# Substitutions in a minibinder against a cupin type-2 domain-containing protein

The target is a cupin type-2 domain-containing protein from Alphaproteobacteria.

Target sequence: MAEKPTEATGLFDTYFQLRADGAAIPMAVTPSFWAELGTEALPFAGWLVSSFDMQPGTTHWECHPKGDELVVVLSGGIEVEFEGRTLSVAAGQTGFIPRGLWHRIVTREPSRTLFLTAGEGTEHRG

Starting binder sequence: MTLSEFEKALKEAYKEYSLKEKQKQYAAFAEDNELTKEEWRQLEGLIKFTNDPEAIIEYARKVASR

The predicted pose of the binder on its target:
């Protein structure tokens, strides 16, 4: 695991995992990050702090059965579509995505987001 | 991995509705073709947030031909 940083880190260069004991552990963002996350190559527990520049588009439907998720919109705006309702999240706001709820994200303008996602086991459907 | 191999693998991952397989294939393509950070972050974004295999393949062709 990487050493605790002593300088500011780039939002898209370093993600963090937040462990139950209060540790914030930096992780380098590489092309294999998502494939390795939660394996022996990149052990994970707790909450993941990740961030994205998002272009207009719509994600797959996702579900986080074991943990809640927060999406913070730093610029632009998104909609979090649930199976029975839609949540609009503007710049400066946080959207709450409860565990166990199927959702997808609709981005209608370029947006910058920060996600805090608890646990592993994210499920996807088409 | 080559562009042709990536296209084939990506189409199979879409038939299986497997984000995990898309992520594995994207990672292999990005590493084997030495994509720049800007390039592989763009490709990752298309895979995760657009759900548009034609857009993904089009971008992969663009970066493979540079």
């Amino acid at each position: 695991m990487a050493e605790k940083p002593t300088e500011a880190t780039g939002l898209f260069d370093t993600y963090f995992q937040l462990r139950a004991d209060g540790a914030a552990i930096p992780m380098a963002v590489t092309p294999s990050f998502w494939a390795e996350l939660g394996t022996e190559a990149l052990p994970f527990a707790g909450w993941l702090v990740s961030s994205f520049d998002m272009q207009p588009g719509t994600t797959h439907w996702e579900c986080h059965p074991k943990g809640d998720e927060l999406v913070v919109v730093l610029s632009g705006g998104i909609e979090v579509e649930f199976e029975g309702r839609t949540l609009s999240v503007a710049a400066g706001q946080t959207g709450f995505i409860p565990r166990g709820l199927w959702h997808r994200i609709v981005t209608r303008e370029p947006s910058r987001t920060l996600f805090l996602t608890a646990g592993e086991g994210t499920e996807h459907r088409g | 991995m080559t562009l042709s191999e990536f296209e084939k693998a990506l189409k199979e991952a879409y038939k299986e509705y497997s984000l995990k397989e898309k992520q594995k294939q994207y990672a292999a393509f990005a590493e084997d073709n030495e994509l720049t950070k800007e390039e592989w972050r763009q490709l990752e974004g298309l895979i995760k947030f657009t759900n548009d295999p034609e857009a993904i393949i089009e971008y992969a062709r663009k970066v493979a031909s540079r």

All structures and outcomes are computed rather than measured, with each effect taken from a comparison of predicted interfaces.

## Trial 1: Tyr26Glu and Phe49Ser

Glutamate in place of Tyr26, with serine in place of Phe49, is predicted to be deleterious. In the starting binder, Tyr26 on helix 2 rests on target Pro31, and Phe49 on helix 3 lies against target Phe52, Met54 and Thr59. The variant cannot be placed reliably, but both polar replacements probably suit these largely nonpolar surfaces poorly.

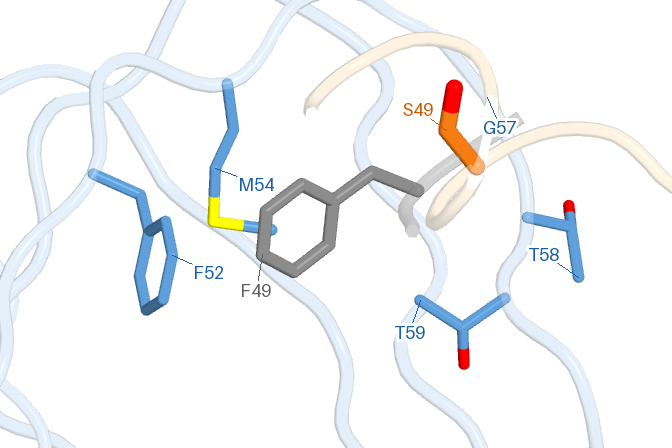
Serine (orange) in place of Phe49 (gray), overlaid on the parent pose, with target Phe52, Met54 and Thr59 (blue). Dashes in these pictures mark polar contacts in a single prediction; the text counts only contacts that most of the models share.

## Trial 2: Lys24Tyr, Tyr26Lys and Ala27Leu

With tyrosine in place of Lys24, lysine in place of Tyr26 and leucine in place of Ala27, the modelled interface deteriorates. In the parent sequence, these helix 2 residues face target Pro31, Ser32 and, marginally, Ala35. No dependable pose emerges, so crowding by leucine and poorer coverage of the proline by lysine remain only possible explanations.

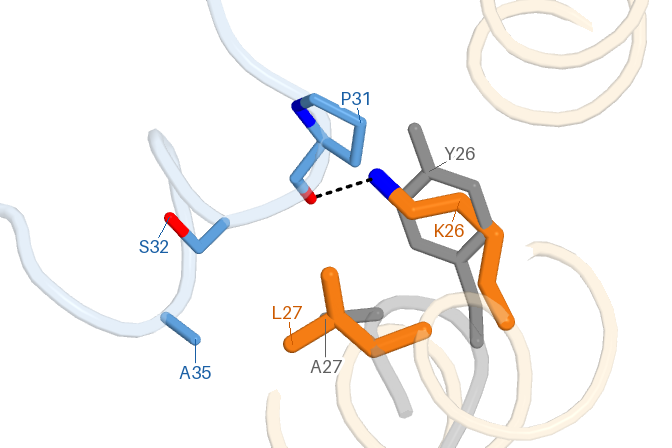
Leucine in place of Ala27 and lysine in place of Tyr26, near target Pro31, Ser32 and Ala35.

## Trial 3: Lys37Met and Arg41Phe

Methionine in place of Lys37 and phenylalanine in place of Arg41 are together predicted to be harmful. On binder helix 3, Lys37 forms a salt bridge with target Asp13, while Arg41 contacts target Phe12 and hydrogen-bonds to target Tyr15 and the Ser51 backbone. The new contacts are uncertain, but neither hydrophobic side chain can reproduce those polar interactions.

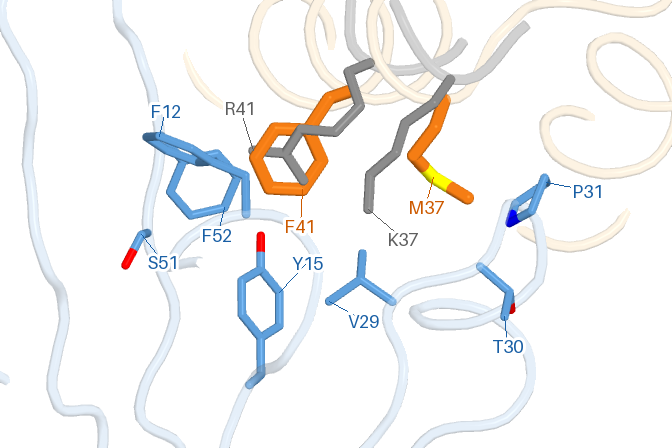
Phenylalanine in place of Arg41 and methionine in place of Lys37, near target Phe12, Tyr15 and Ser51.

## Trial 4: Tyr26Phe and Trp40Asn

A variant with phenylalanine in place of Tyr26 and asparagine in place of Trp40 is inferior by the score. The parent's tryptophan, on helix 3, covers target Val29, Thr30 and Pro31. Losing that broad ring is chemically more drastic than losing a tyrosine hydroxyl, although the substitutions are not tested separately and the resulting pose is unreliable.

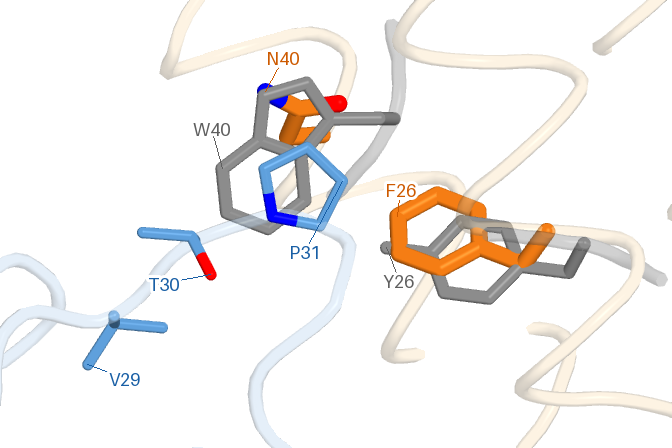
Asparagine in place of Trp40 and phenylalanine in place of Tyr26, beside target Val29, Thr30 and Pro31.

## Trial 5: Tyr26His and Arg41Phe

Histidine in place of Tyr26, with phenylalanine in place of Arg41, is predicted to be neutral, and the parent sequence stands. Binder His26 still meets target Pro31. Binder Phe41 gives up arginine's hydrogen bonds but lies against target Phe12 and Val29, which may compensate. Binder Lys37 gains a hydrogen bond to the target Phe12 backbone. Since trial 3 also contains Phe41, its decline may reflect the loss of Lys37.

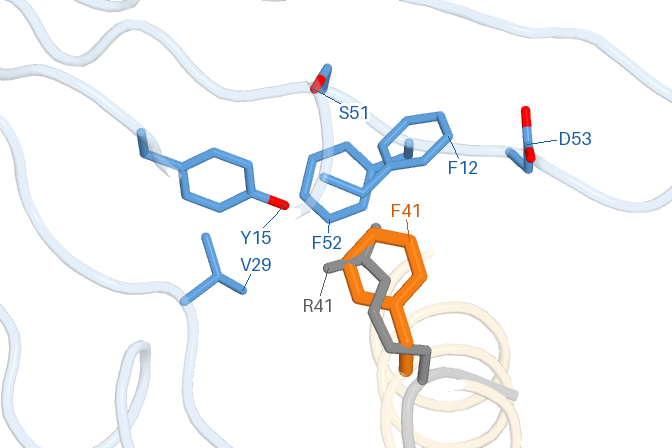
Phenylalanine in place of Arg41, with target Phe12, Tyr15, Val29 and Ser51.

## Trial 6: Tyr26Glu and Phe49Leu

The modelled interface deteriorates with glutamate in place of Tyr26 and leucine in place of Phe49. Leucine preserves hydrophobic character at the position facing target Phe52 and Met54, yet the variant has no trustworthy placement. Either the missing aromatic ring there or a charge beside target Pro31 could be responsible.

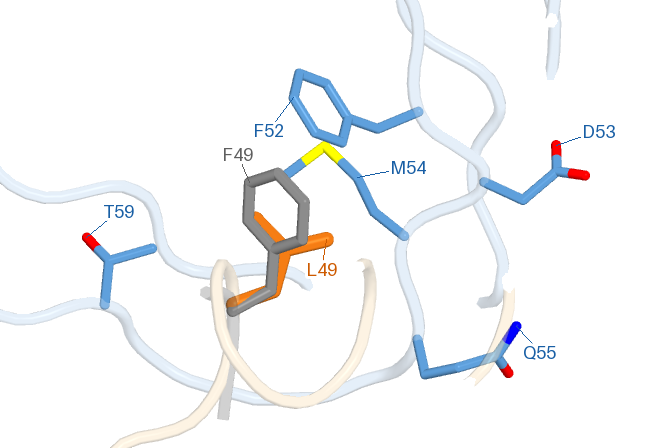
Leucine in place of Phe49, near target Phe52, Met54 and Thr59.

## Trial 7: Tyr17Val and Ala27Gln

Valine in place of Tyr17, combined with glutamine in place of Ala27, is predicted to be deleterious. The parent's Tyr17 reaches from a loop to target Gly126, and its Ala27 sits against target Pro31 and Ser32. Valine may be too short and glutamine too bulky for these sites, but the modelled complex is too uncertain to show this.

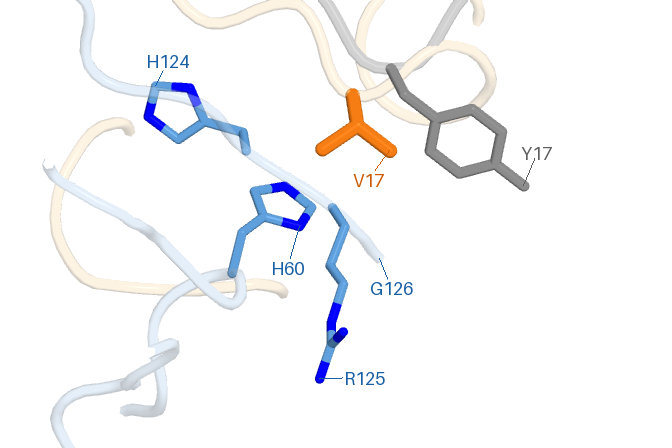
Valine in place of Tyr17, with target His60, His124, Arg125 and Gly126.

## Trial 8: Gln23Ala and Tyr26Met

Alanine in place of Gln23, combined with methionine in place of Tyr26, is predicted to be beneficial, and both enter the parent sequence. On helix 2, alanine keeps glutamine's contact with target Trp34 and adds target Ala35, while methionine still covers target Pro31. Binder Leu19 moves from target His124 to Trp34, against which binder Glu44 now also packs. A smaller residue at position 23 plausibly lets the binder close around this tryptophan, though methionine may contribute.

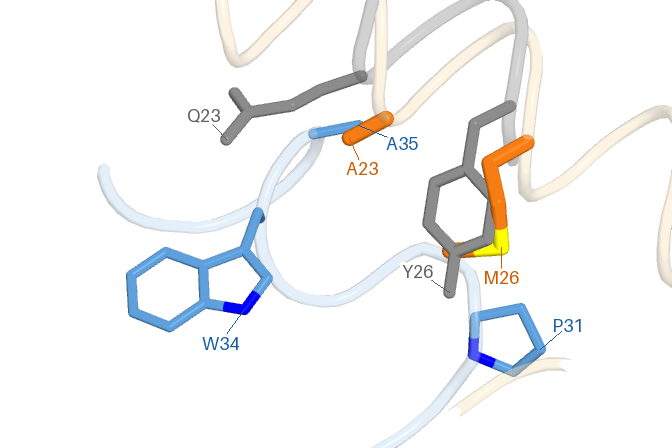
Alanine in place of Gln23 and methionine in place of Tyr26, beside target Pro31, Trp34 and Ala35.

## Trial 9: Lys48Tyr and Thr50Tyr

Tyrosine in place of both Lys48 and Thr50 is inferior by the score to the new parent sequence. Binder Lys48 lies along target Trp34 and Phe52, and the loop residue Thr50 only grazes target Pro56, Gly57 and Thr58. The variant's position is unresolved, but rigid rings may fit less readily here than a flexible lysine and a small threonine.

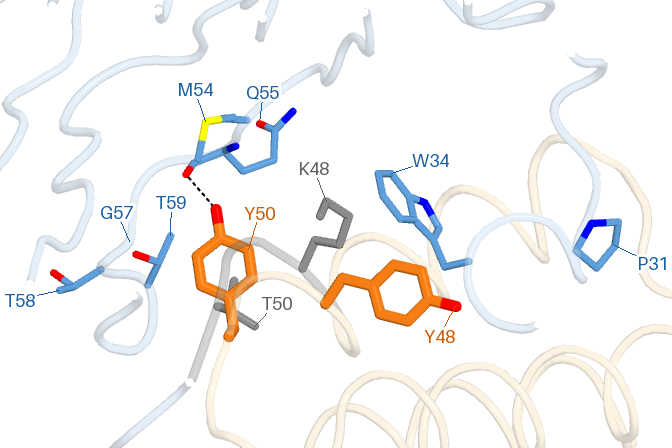
Tyrosine in place of Thr50 and Lys48, near target Trp34, Gly57 and Thr58.

## Trial 10: Tyr17Leu and Phe49Leu

Leucine in place of both Tyr17 and Phe49 is predicted to be harmful. In this parent, Tyr17 contacts target His60, His124, Arg125 and Gly126, and binder Phe49 extends its contacts to target Phe115. No reliable complex is obtained, but leucine probably covers these surfaces less fully than an aromatic ring.

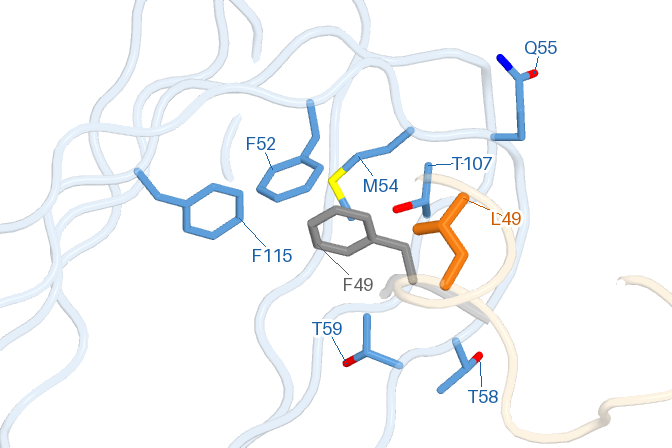
Leucine in place of Phe49, with target Phe52, Met54, Thr59 and Phe115.

## Trial 11: Lys20Tyr and Phe49Val

With tyrosine in place of Lys20 and valine in place of Phe49, the modelled interface deteriorates sharply. The first substitution removes a helix 2 amine that hydrogen-bonds to the target Leu37 backbone. The second leaves a short, branched side chain that is unlikely to span target Phe52, Met54 and Phe115. Both losses may matter, although the new geometry is uncertain.

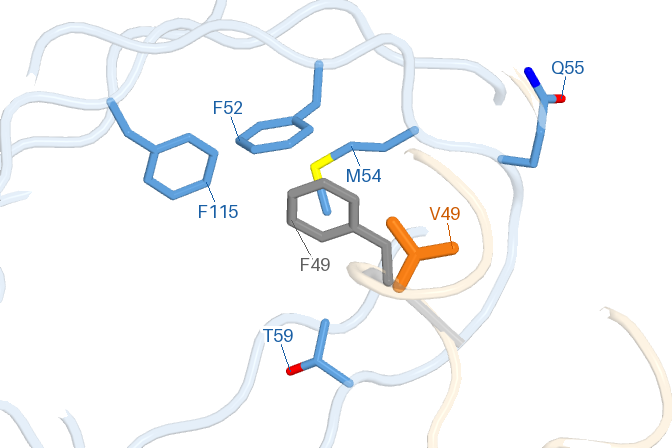
Valine in place of Phe49, near target Phe52, Met54, Thr59 and Phe115.

## Trial 12: Ala23Lys and Lys24Arg

Lysine in place of Ala23, with arginine in place of Lys24, is predicted to be strongly deleterious. Binder Ala23 fits against target Trp34 and Ala35, whereas binder Lys24 scarcely reaches the latter. A long, charged side chain at the closer position is the likelier problem, but there is no credible pose to confirm it.

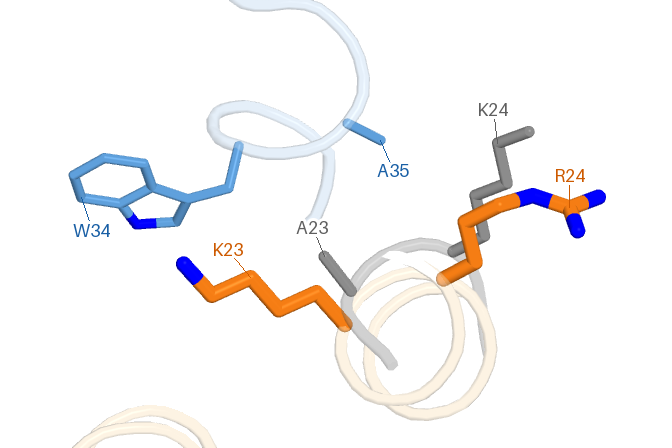
Lysine in place of Ala23 and arginine in place of Lys24, beside target Trp34 and Ala35.

## Trial 13: Lys37Ile and Arg41Pro

The variant with isoleucine in place of Lys37 and proline in place of Arg41 is far inferior by the score. It lacks the side chains that form the salt bridge to target Asp13 and the hydrogen bonds to target Tyr15 and Ser51. Proline may also distort helix 3, though the arrangement of the complex remains undetermined.

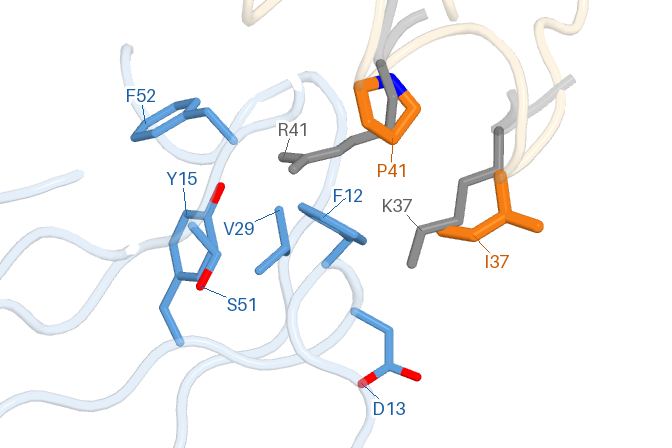
Proline in place of Arg41 and isoleucine in place of Lys37, near target Phe12, Asp13, Tyr15 and Ser51.

## Trial 14: Leu19Met and Glu44Gln

Methionine in place of Leu19, with glutamine in place of Glu44, is predicted to be strongly beneficial, and both are carried forward. On helix 3, Gln44 exchanges glutamate's hydrogen bond to target Trp34 for bonds to the target backbone at Thr30 and Pro31, while still resting on the tryptophan. An amide can donate to backbone carbonyls, as a carboxylate cannot, which may explain the gain.

Binder Met19 loses leucine's contact with target Trp34 and only brushes target His124, but its contribution is not isolated. Binder Arg41 trades its bond to target Tyr15 for a salt bridge with target Asp13.

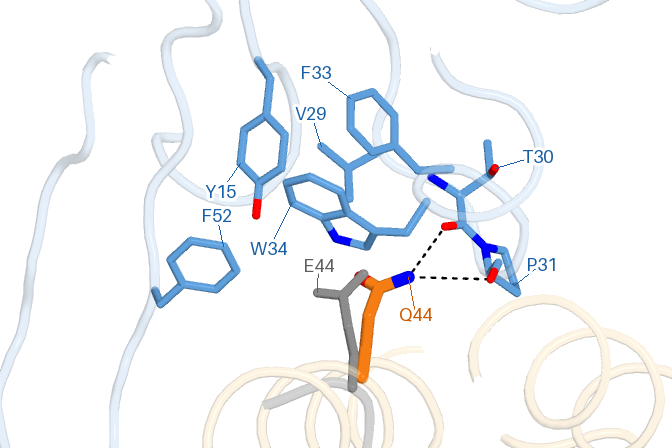
Glutamine in place of Glu44, with target Thr30, Pro31 and Trp34.

## Trial 15: Lys20Ser, Met26Ile and Gln42Met

The modelled interface is essentially unchanged in quality with serine in place of Lys20, isoleucine in place of Met26 and methionine in place of Gln42, and none is retained. Serine loses lysine's hydrogen bonds to the target backbone at Trp34 and Leu37, and binder residues 26 and 27 lose steady contact with target Pro31. On helix 3, Met42 settles against target Gln55, which glutamine hardly reaches, perhaps offsetting these losses.

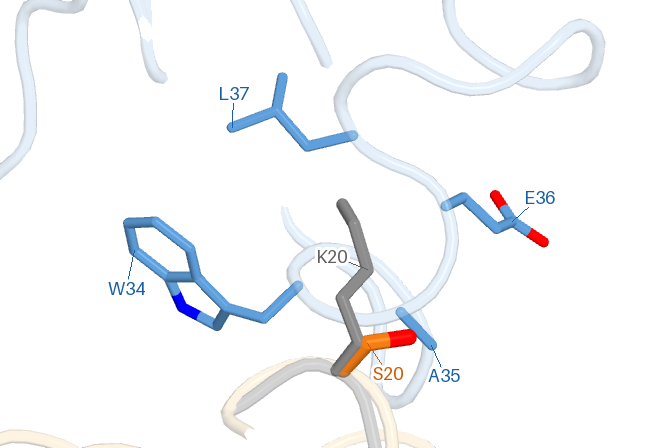
Serine in place of Lys20, near target Trp34, Ala35 and Leu37.

## Trial 16: Gly45Thr and Thr50Asn

Threonine in place of Gly45 and asparagine in place of Thr50 are together predicted to be helpful, and they join the parent sequence. Where glycine makes no lasting contact, binder Thr45 meets target Phe52 and Met54, apparently filling a gap beside helix 3. Binder Asn50 remains peripheral, but neighbouring Asn51 gains a hydrogen bond to the target Thr59 backbone. Either substitution could account for the improvement.

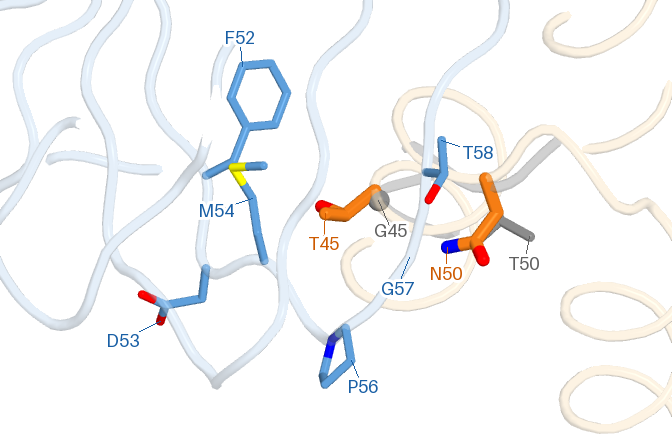
Threonine in place of Gly45 and asparagine in place of Thr50, with target Phe52, Met54 and Thr58.

## Trial 17: Arg41Lys and Phe49Leu

With lysine in place of Arg41 and leucine in place of Phe49, the modelled interface deteriorates markedly. Lysine hydrogen-bonds to the target Phe12 backbone but loses arginine's packing on that residue and its salt bridge to target Asp13. Leucine still contacts target Phe52, Met54 and Thr59 but falls short of Phe115. Binder Trp40 and Thr45 also lose target Val29 and Met54, respectively, suggesting that these conservative substitutions jointly loosen the fit of helix 3.

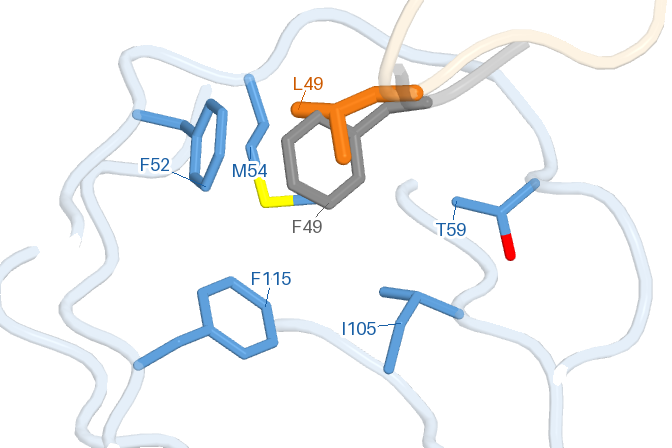
Leucine in place of Phe49, among target Phe52, Met54, Thr59, Ile105 and Phe115.

## Trial 18: Tyr14Asn, Glu31Ile and Gln42Lys

A variant with asparagine in place of Tyr14, isoleucine in place of Glu31 and lysine in place of Gln42 is superior by the score, and all three are kept. On helix 1, Asn14 replaces tyrosine's packing against target His60 with a hydrogen bond. Binder Ile31 only skims target Pro31 and Ser32, and binder Lys42 has no stable contact.

Elsewhere, binder Met19 settles on target His124, and binder Lys20 gains bonds to the target backbone at Trp34 and Ala35. The added hydrogen bonds may outweigh some lost packing at target Pro31, Trp34 and Met54, but no single substitution can be credited.

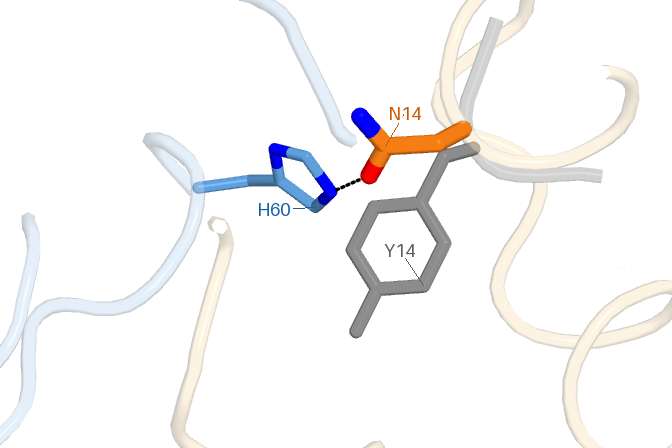
Asparagine in place of Tyr14, beside target His60.

## The resulting design and the target's preferences

The trial 18 variant is the best overall, with a confidently predicted interface that is far superior by the score to that of the starting binder.

Final binder sequence: MTLSEFEKALKEANKEYSMKEKAKQMAAFAIDNELTKEEWRKLQTLIKFNNDPEAIIEYARKVASR

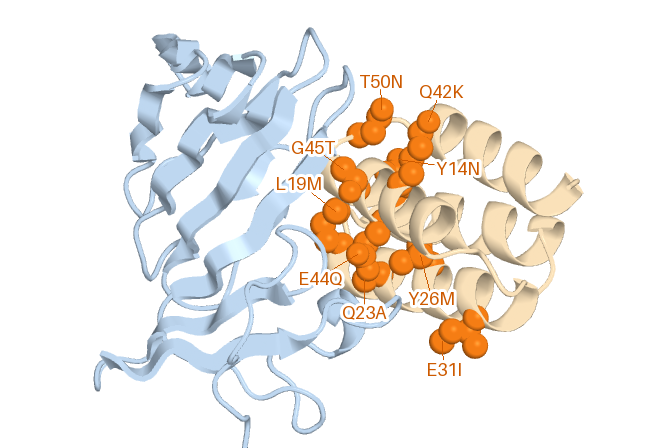
The final complex, with the target pale blue, the binder pale orange and side chains that differ from the start as orange spheres.

The predictions favor a binder whose helix 3 combines broad nonpolar contacts with well-placed polar groups. Binder Phe49 spans target Phe52, Met54, Thr59 and Phe115, and binder Trp40 covers target Val29 to Pro31. Between them, Thr45 and Lys48 add packing on target Phe52, and the amide of binder Gln44 bonds to the target backbone. Binder Lys37 and Arg41 supply positive charge opposite target Asp13.

Outside that helix, the favored binder has a small residue at position 23 against target Trp34 and an uncharged one, such as methionine, at position 26 near target Pro31. Its aromatic Tyr17 and polar Asn14, Lys22 and Asn51 surround target His60.

The predictions disfavor smaller, nonaromatic residues at binder positions 17, 40 and 49, charge at 23 or 26, bulk at 27, proline at 41, paired tyrosines at 48 and 50, and removal of Lys37. Because every trial combines substitutions, each of these positional preferences remains an inference.